Q: How does a binder grip a surface where acidic side chains, an exposed loop backbone and greasy helical patches lie side by side? That is the problem posed by this site on an HTH marR-type domain-containing protein.

The target sequence is: MAERSRARGLSYHHQLVLETLADQGPHARRDLAARIELPVADLSRAIGDLAARGLVQVMVVNIGGRHEVVTLTPAGTTELMALQDDMKSVQDLLLASITRGERAQLHYILRRVCATAARAGAGESATSPAPPGGPS

The starting binder, a nanobody, is: EVQLVESGGGVVQPGGSLRLSCAASGFTISSYTMYWYRQAAGIERELIATISTLGYTYYVDSVKGRFTISRDNSENTMYLQMNSLRAEDTGLYYCARFDVYAPGGFYWGQGTLVTVSS

Here is the predicted structure of the unmutated complex.
Amino acid sequence: MAERSRARGLSYHHQLVLETLADQGPHARRDLAARIELPVADLSRAIGDLAARGLVQVMVVNIGGRHEVVTLTPAGTTELMALQDDMKSVQDLLLASITRGERAQLHYILRRVCATAARAGAGESATSPAPPGGPS
Amino acid sequence: EVQLVESGGGVVQPGGSLRLSCAASGFTISSYTMYWYRQAAGIERELIATISTLGYTYYVDSVKGRFTISRDNSENTMYLQMNSLRAEDTGLYYCARFDVYAPGGFYWGQGTLVTVSS
């Protein structure tokens, strides 16, 4: 109970990190900060929380110098799948009267709004995130 | 439409090798992070390897040093080279691509069966 409540209470920044790693793959810590446009302290806290829960791993890679790379673990991808399934189930119940295409558009729009709100709350200039699925 | 088709599975003795293929259609494979998962009978699918758009790779500890993920962009195909195979590697092997709109967040292939038996 308490661990699930704690995870849900911190889910937005944690979910952004997990989704970014799933979409773009393993990232150097600095590149992840630039990609998400969070203050370094907030990102470091989110990565630290996820690592403590075994959902991501931070590794040192020596390619062109020493870099810290953040990756999803098996537990991290399982958690992300569960979060995506929960979101889908809620969307299906609430949006039963609209088409699958309309639901996909809504989800994309909501992700952009949430990302913009997070950047505005961090005091940075707002920019829209890339479309879901990225360019082909 | 997005499609992923795995092939290359089969029966092999312990210590043997197999190369799995994942042919992608409906999208450019180099533009997305790609995954290999496996599923033993009666167990949930588990991540085993990842390759990012930038070429960074990740492997779970149980396959590090034995498995190599790669891709050929001209063939729009991802590969999993599996060496030094063990009985515990037996299972269905799936390739996957993340998509926030897919149920569970991923598009999946149908799987290809790998059986390691003496």
């Amino acid at each position: 109970m308490a661990e699930r409540s704690r995870a849900r209470g911190l889910s937005y920044h944690h979910q952004l990190v997990l989704e970014t790693l799933a979409d773009q793959g393993p990232h150097a810590r600095r590149d992840l900060a630039a990609r998400i446009e969070l203050p370094v302290a907030d990102l470091s806290r989110a990565i630290g929380d996820l690592a403590a829960r075994g959902l991501v791993q931070v590794m040192v890679v020596n390619i062109g110098g020493r870099h810290e790379v953040v990756t999803l673990t098996p537990a991290g991808t399982t958690e992300l799948m569960a979060l995506q399934d929960d979101m889908k189930s809620v969307q299906d119940l609430l949006l039963a009267s609209i088409t699958r295409g309309e639901r996909a558009q809504l989800h994309y729009i909501l992700r952009r709004v949430c990302a913009t709100a997070a950047r505005a709350g961090a005091g940075e200039s707002a920019t829209s995130p890339a479309p879901p699925g990225g360019p082909s | 439409e997005v499609q992923l088709v795995e092939s290359g599975g089969g029966v092999v003795q312990p210590g043997g090798s197999l190369r799995l293929s994942c042919a992608a259609s409906g999208f450019t494979i180099s533009s997305y992070t790609m995954y290999w998962y496996r599923q033993a009978a009666g167990i949930e699918r588990e991540l085993i390897a990842t390759i990012s758009t930038l070429g960074y790779t990740y492997y779970v500890d149980s396959v590090k040093g034995r498995f190599t993920i790669s891709r050929d962009n001209s063939e729009n195909t991802m590969y999993l080279q599996m060496n030094s195979l063990r009985a515990e590697d037996t299972g269905l092997y799936y390739c996957a691509r993340f998509d926030v709109y897919a149920p569970g967040g991923f598009y999946w292939g149908q799987g290809t069966l790998v059986t390691v038996s003496s």

A: It has to match polar groups with partners while covering the nonpolar ones, and a ranked series of variants shows how different side chains cope. All structures and binding outcomes here are computed, not measured. Numbering runs sequentially along each chain, without an antibody scheme.

Q: Binder F98 in CDR3 rests against target A22, D23 and L80, and binder F106 against target M81. Is the F98L, F106H variant worth pursuing for binding?

A: No, it is predicted to bind worse than the start, which remains the running best. No reliable pose emerges, so contacts cannot explain the loss.

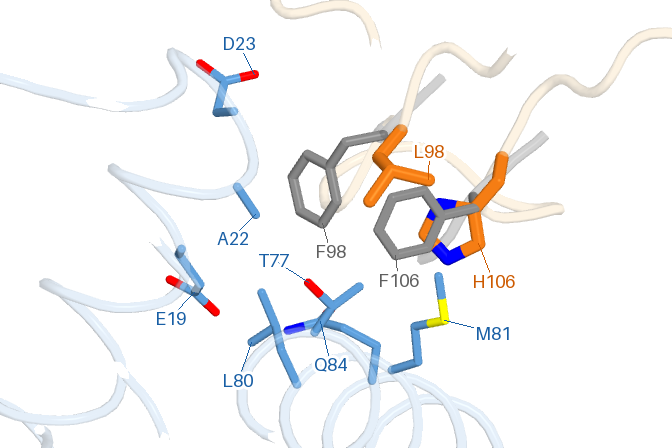
F98L and F106H near target A22, D23, L80 and M81, with old side chains gray, new ones orange and target residues blue. Only one of the repeated predictions is pictured each time, with dashes for its possible hydrogen bonds; some don't hold up in repeat predictions, and the text doesn't count them.

Q: In CDR1, Y32 has no steady partner, while T33 hydrogen-bonds to the backbone of target D23, Q24 and G25. Is complex formation favoured or disfavoured by Y32R with T33A?

A: Strongly favoured in the prediction, and both replacements carry forward. R32 forms a salt bridge with target D23. A33 bonds backbone to backbone with D23 and lies against target Q24, to which binder T53 gains hydrogen bonds. Charge pairing and a closer backbone approach may both contribute.

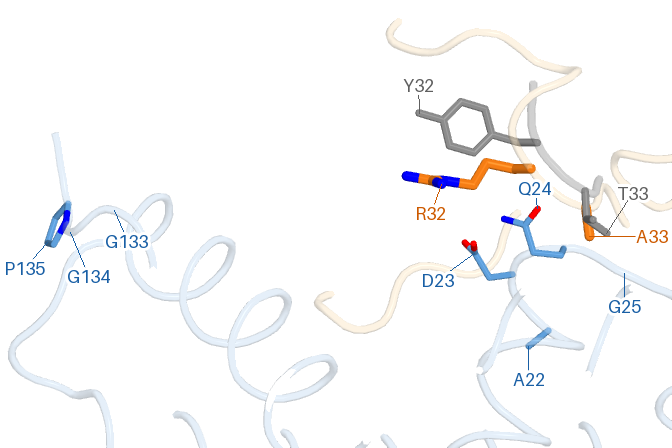
Y32R and T33A beside target D23, Q24 and G25.

Q: F98 now touches target E19, A22, D23, L80 and Q84, and V100 touches target H107. Would the F98Y, V100K variant bind less well than the running best?

A: No, it is expected to bind better, and becomes the running best. Y98 keeps much of the packing and hydrogen-bonds to target Q84. K100 only grazes Q84, and binder Y101 leaves target H107. The added bond may help, though neither replacement is isolated.

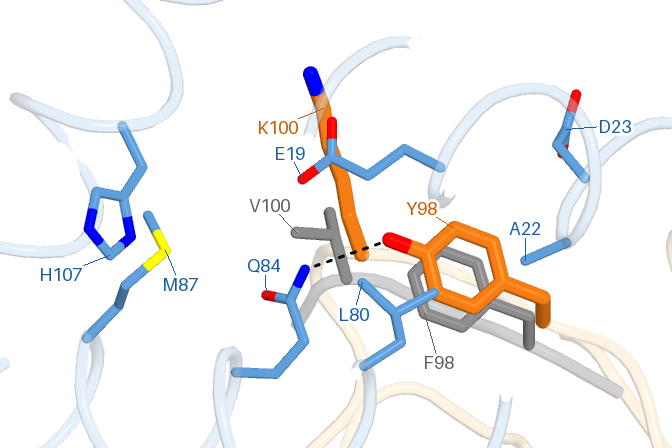
F98Y and V100K with target A22, D23, L80, Q84 and H107.

Q: S52 in CDR2 sits against target G25 and P26, bonding to the P26 backbone, and Y98 bonds to target Q84. Does S52W with Y98F make the association less stable?

A: Yes, much less stable in the model. W52 reaches target M59 and T71, but F98 cannot bond to Q84, and hydrogen bonds from binder Y37 to target T77 and binder T53 to target Q24 disappear. The bulky indole may wedge the surfaces apart.

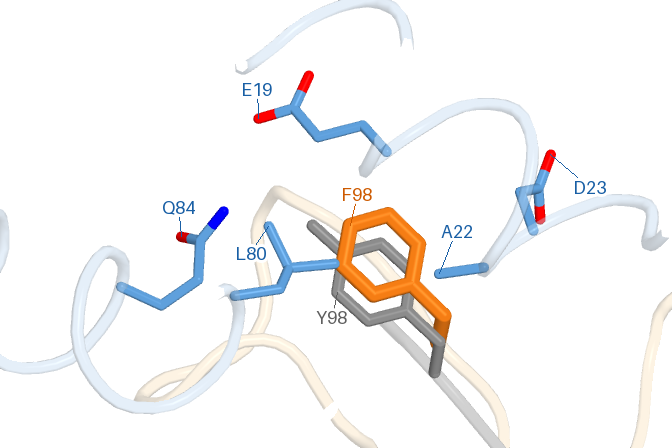
Y98F among target E19, A22, D23, L80 and Q84.

Q: With S52 and Y98 keeping those contacts, and T57 just brushing target P26, is the S52G, T57L, Y98R variant worth pursuing?

A: Yes, predicted binding improves, and all three enter the running best. R98 retains the packing and the bond to target Q84 while adding a salt bridge to target E19. G52 only skims the target loop, and L57 has no steady contact. Arginine plausibly suits this spot because its long stem packs while its charged tip reaches polar partners.

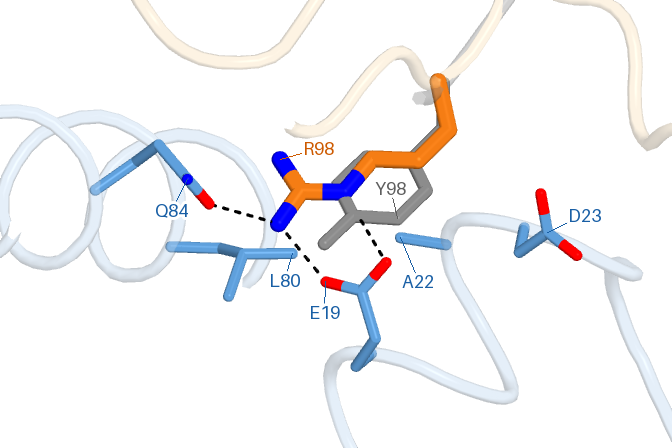
Y98R among target E19, A22, D23, L80 and Q84.

Q: Binder Y35 bonds to the backbone of target A22, T53 to target Q24, and the K100 backbone to target Q84. Do Y35L, T53F and K100Y favour or disfavour the complex?

A: They are computed to disfavour it heavily. L35 loses A22, and F53 keeps only its packing and backbone-to-backbone bond with Q24. Y100 reaches target K88 and Q91, which apparently cannot offset losing the hydroxyls at binder positions 35 and 53.

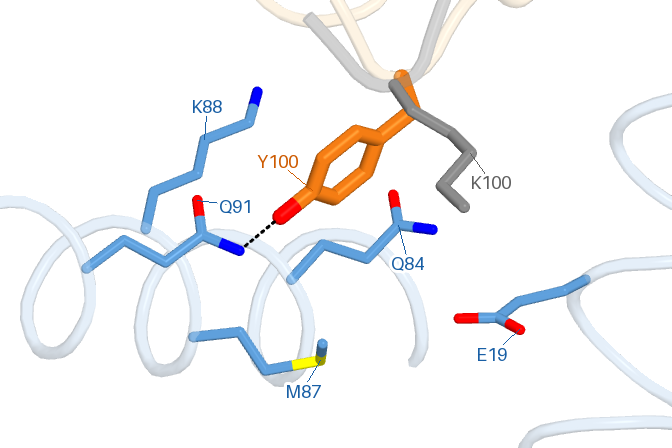
K100Y with target Q84, K88 and Q91.

Q: G105 hardly meets target Q84, and F106 covers target M81. Would the G105S, F106I variant bind less well than the running best?

A: Yes, far less well, by prediction. I106 still meets M81 and S105 has no steady partner, but binder R98 loses its salt bridge and binder Y37 loses target T77 and M81. CDR3 may change shape without its flexible glycine or its aromatic ring.

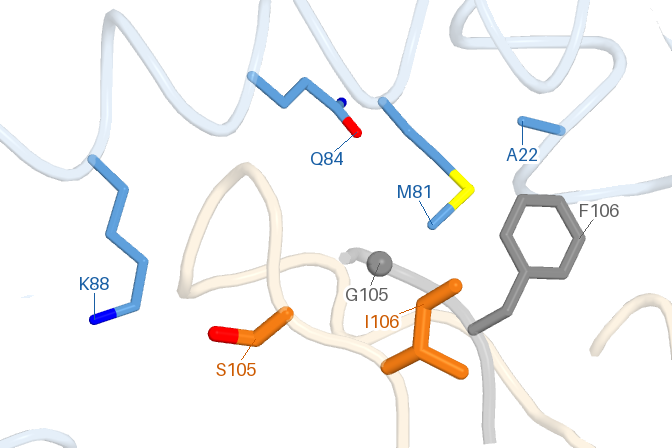
G105S and F106I near target M81 and Q84.

Q: R32 and R98 form salt bridges with target D23 and E19, respectively. Does R32Q with R98N destabilise the association?

A: Yes, modelled stability falls sharply, and the pose changes. Q32 makes no lasting contact, while N98 meets target L72 and the A22 backbone. Removing both positive charges probably releases the binder from the acidic patch.

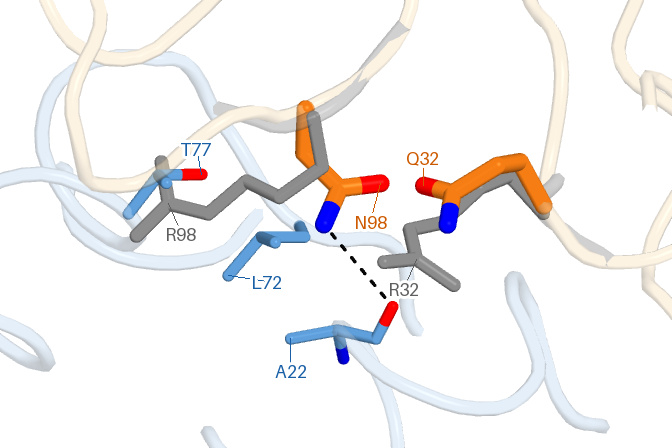
R32Q and R98N with target A22, L72 and T77, the old binder laid onto the new pose.

Q: G52 skims target Q24 to P26, T53 bonds to target Q24, and the K100 backbone bonds to target Q84. Is G52S with T53R and K100N worth pursuing?

A: No, predicted binding is far worse, with no trustworthy pose. Crowding at the target loop is possible, but there are no contacts to confirm it.

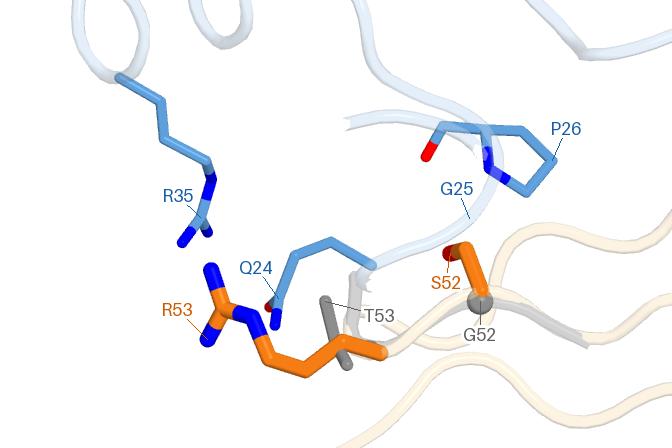
G52S and T53R laid onto the earlier design's pose, near target Q24, G25, P26 and R35.

Q: L54 lies against target H27 and D31, Y58 against target T71 and P74, and R98 links target E19 and Q84. Is complex formation favoured by L54Y, Y58F and R98K?

A: It is disfavoured in the model. Y54 adds a hydrogen bond to target R35 and F58 keeps its packing, but K98 loses target E19, L80 and Q84. Charge alone seems insufficient there, since lysine lacks arginine's reach and broad hydrogen-bonding tip.

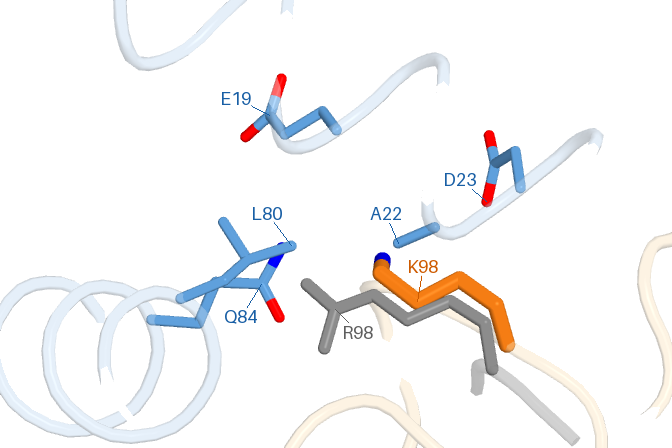
R98K among target E19, A22, D23, L80 and Q84.

Q: Y35 bonds to target A22, and Y56 spans target P26, H27, A28 and V69. Would Y35M with Y56I bind less well than the running best?

A: Yes, weaker binding is expected. M35 has no steady contact, and I56 keeps only P26 and H27. Losing a hydroxyl at one position and a broad ring at the other probably loosens the fit.

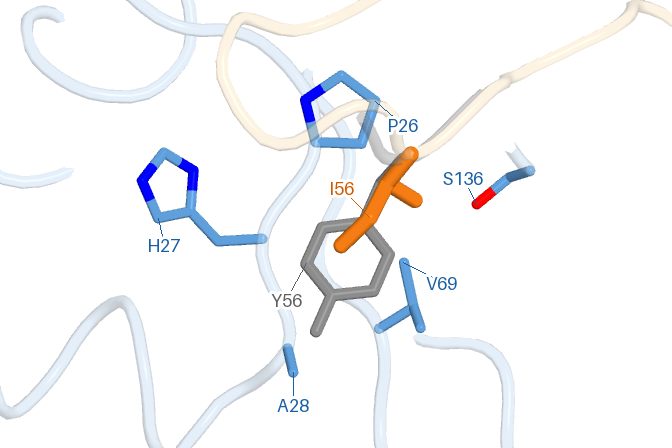
Y56I with target P26, H27, A28 and V69, the old binder laid onto the new pose.

Q: A33 and K100 bond through their backbones to target D23 and Q84, respectively, and F106 covers target M81. Do A33L, K100R and F106I make the association less stable?

A: Yes, the computed association is far less stable, and no dependable pose appears. Leucine may be too large where the backbones meet, but that is conjecture.

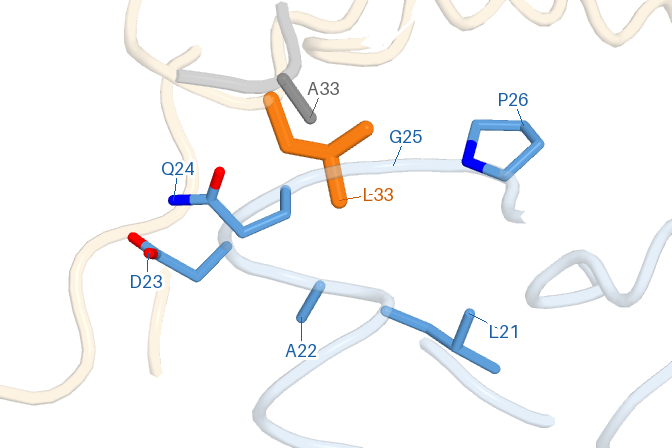
A33L laid onto the earlier design's pose, beside target A22, D23, Q24 and G25.

Q: R32 pairs with target D23, while G104 lightly brushes target M81, Q84 and D85. Is the R32Y, G104L variant worth pursuing?

A: No, it is predicted to bind worse. Y32 scarcely reaches D23, which binder R98 now pairs with. L104 meets M81, but binder Y37 loses both M81 and target T77. The missing charge or the added bulk could be responsible.

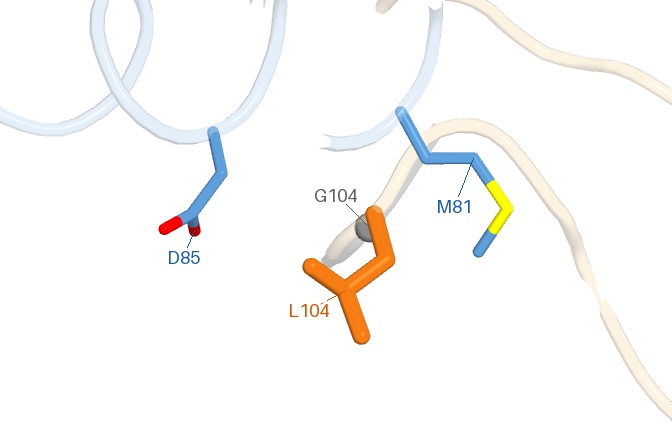
G104L near target M81 and D85.

Q: Y58 rests on target T71 and P74, and G104 sits close to target D85. Is the complex favoured or disfavoured by Y58L with G104D?

A: Disfavoured, by prediction. L58 only grazes target T71 and L72, binder V60 loses P74, and D104 makes little contact. Leucine probably covers this patch poorly, and aspartate may be unwelcome near acidic D85.

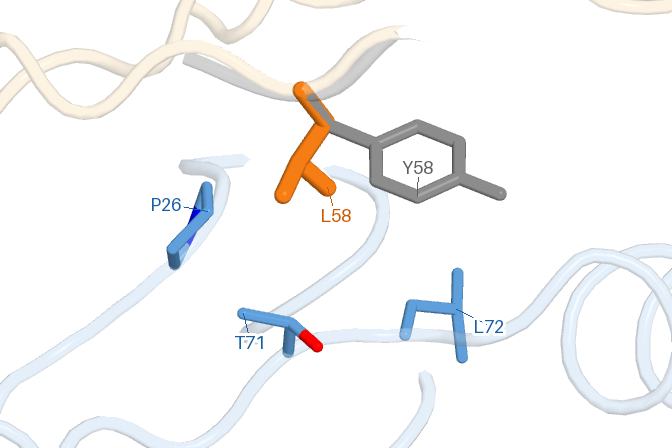
Y58L with target P26, T71 and L72, the old binder laid onto the new pose.

Q: T53 bonds to both the backbone and side chain of target Q24, and F106 lies on target M81. Would T53D with F106T bind less well than the running best?

A: Yes, modelled binding weakens. D53 gains a salt bridge to target R35 but gives up some bonding to Q24, while T106 and binder Y37 both lose M81. The new charge pair apparently does not repay those losses.

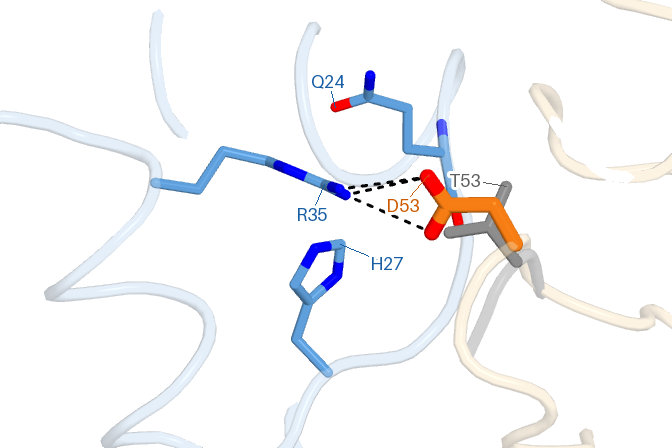
T53D with target Q24, H27 and R35.

Q: G52 lies lightly against the target loop, and K100 bonds through its backbone to target Q84. Does G52S with K100S destabilise the association?

A: Yes, greatly, according to the prediction. Yet S52 regains packing and a bond to the target P26 backbone, and S100 keeps the bond to Q84. The contacts do not explain this result.

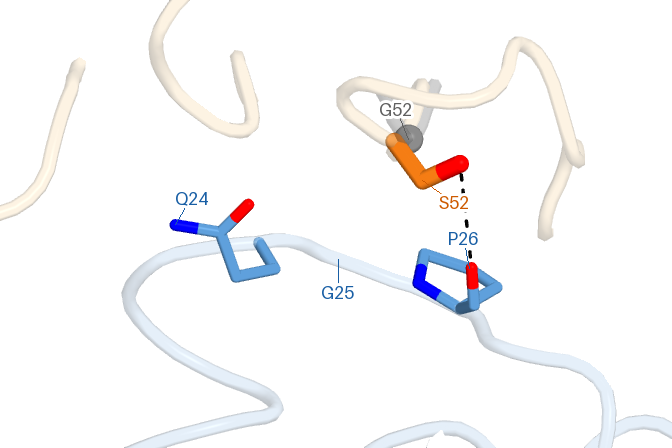
G52S beside target Q24, G25 and P26.

Q: From the same contacts at G52 and K100, with T53 holding target Q24, is the G52D, T53V, K100P variant worth pursuing?

A: No, expected binding is far worse, and no convincing pose is found. Aspartate adds bulk and charge, valine removes a hydroxyl, and proline constrains the backbone, so any of them could contribute.

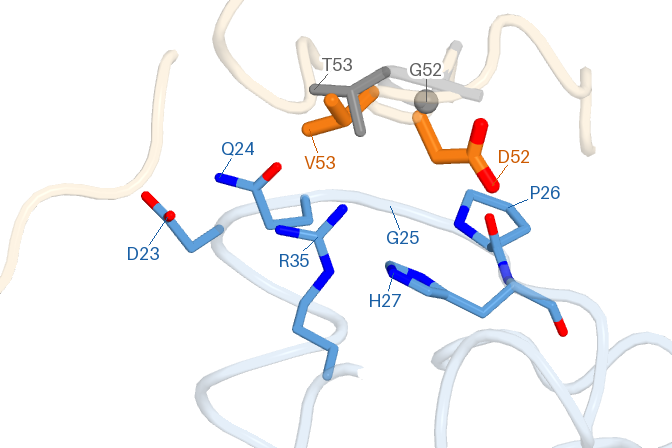
G52D and T53V laid onto the earlier design's pose, near target Q24, G25, P26 and H27.

Q: Which design ranks highest overall?

A: The one carrying Y32R, T33A, S52G, T57L, F98R and V100K relative to the start. It is predicted to bind far better than the start, with moderate confidence in its interface.

Its sequence is: EVQLVESGGGVVQPGGSLRLSCAASGFTISSRAMYWYRQAAGIERELIATIGTLGYLYYVDSVKGRFTISRDNSENTMYLQMNSLRAEDTGLYYCARRDKYAPGGFYWGQGTLVTVSS

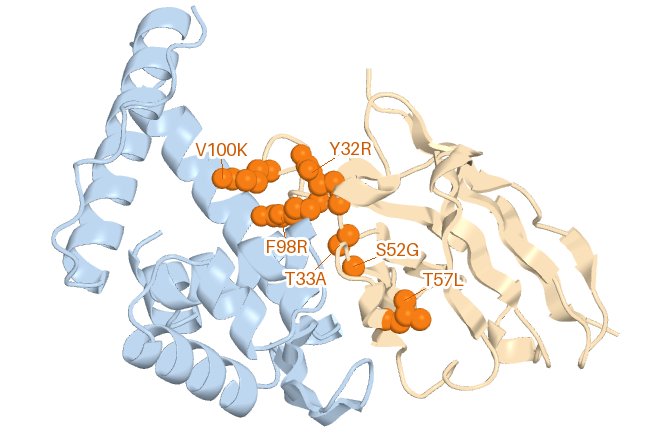
The whole final complex, with the target pale blue, the binder pale orange and side chains that differ from the start as orange spheres.

Q: What does this target want from a binder?

A: The predictions favour arginines at binder positions 32 and 98, facing target D23 and E19. They favour small residues at 33 and 52 beside the target loop, and hydroxyls on binder Y35 and T53 to bond with target A22 and Q24. Binder aromatics supply the cover: Y56 over target P26 and V69, Y58 over target P74, and Y37, F106 and W108 around target M81. Binder L57 and K100 are retained without a clear side-chain role.

Because replacements come in groups, these preferences are inferences. They argue against removing the arginines, enlarging positions 33 or 52, replacing the CDR3 glycines, or trading away those hydroxyls and rings for new contacts at the rim.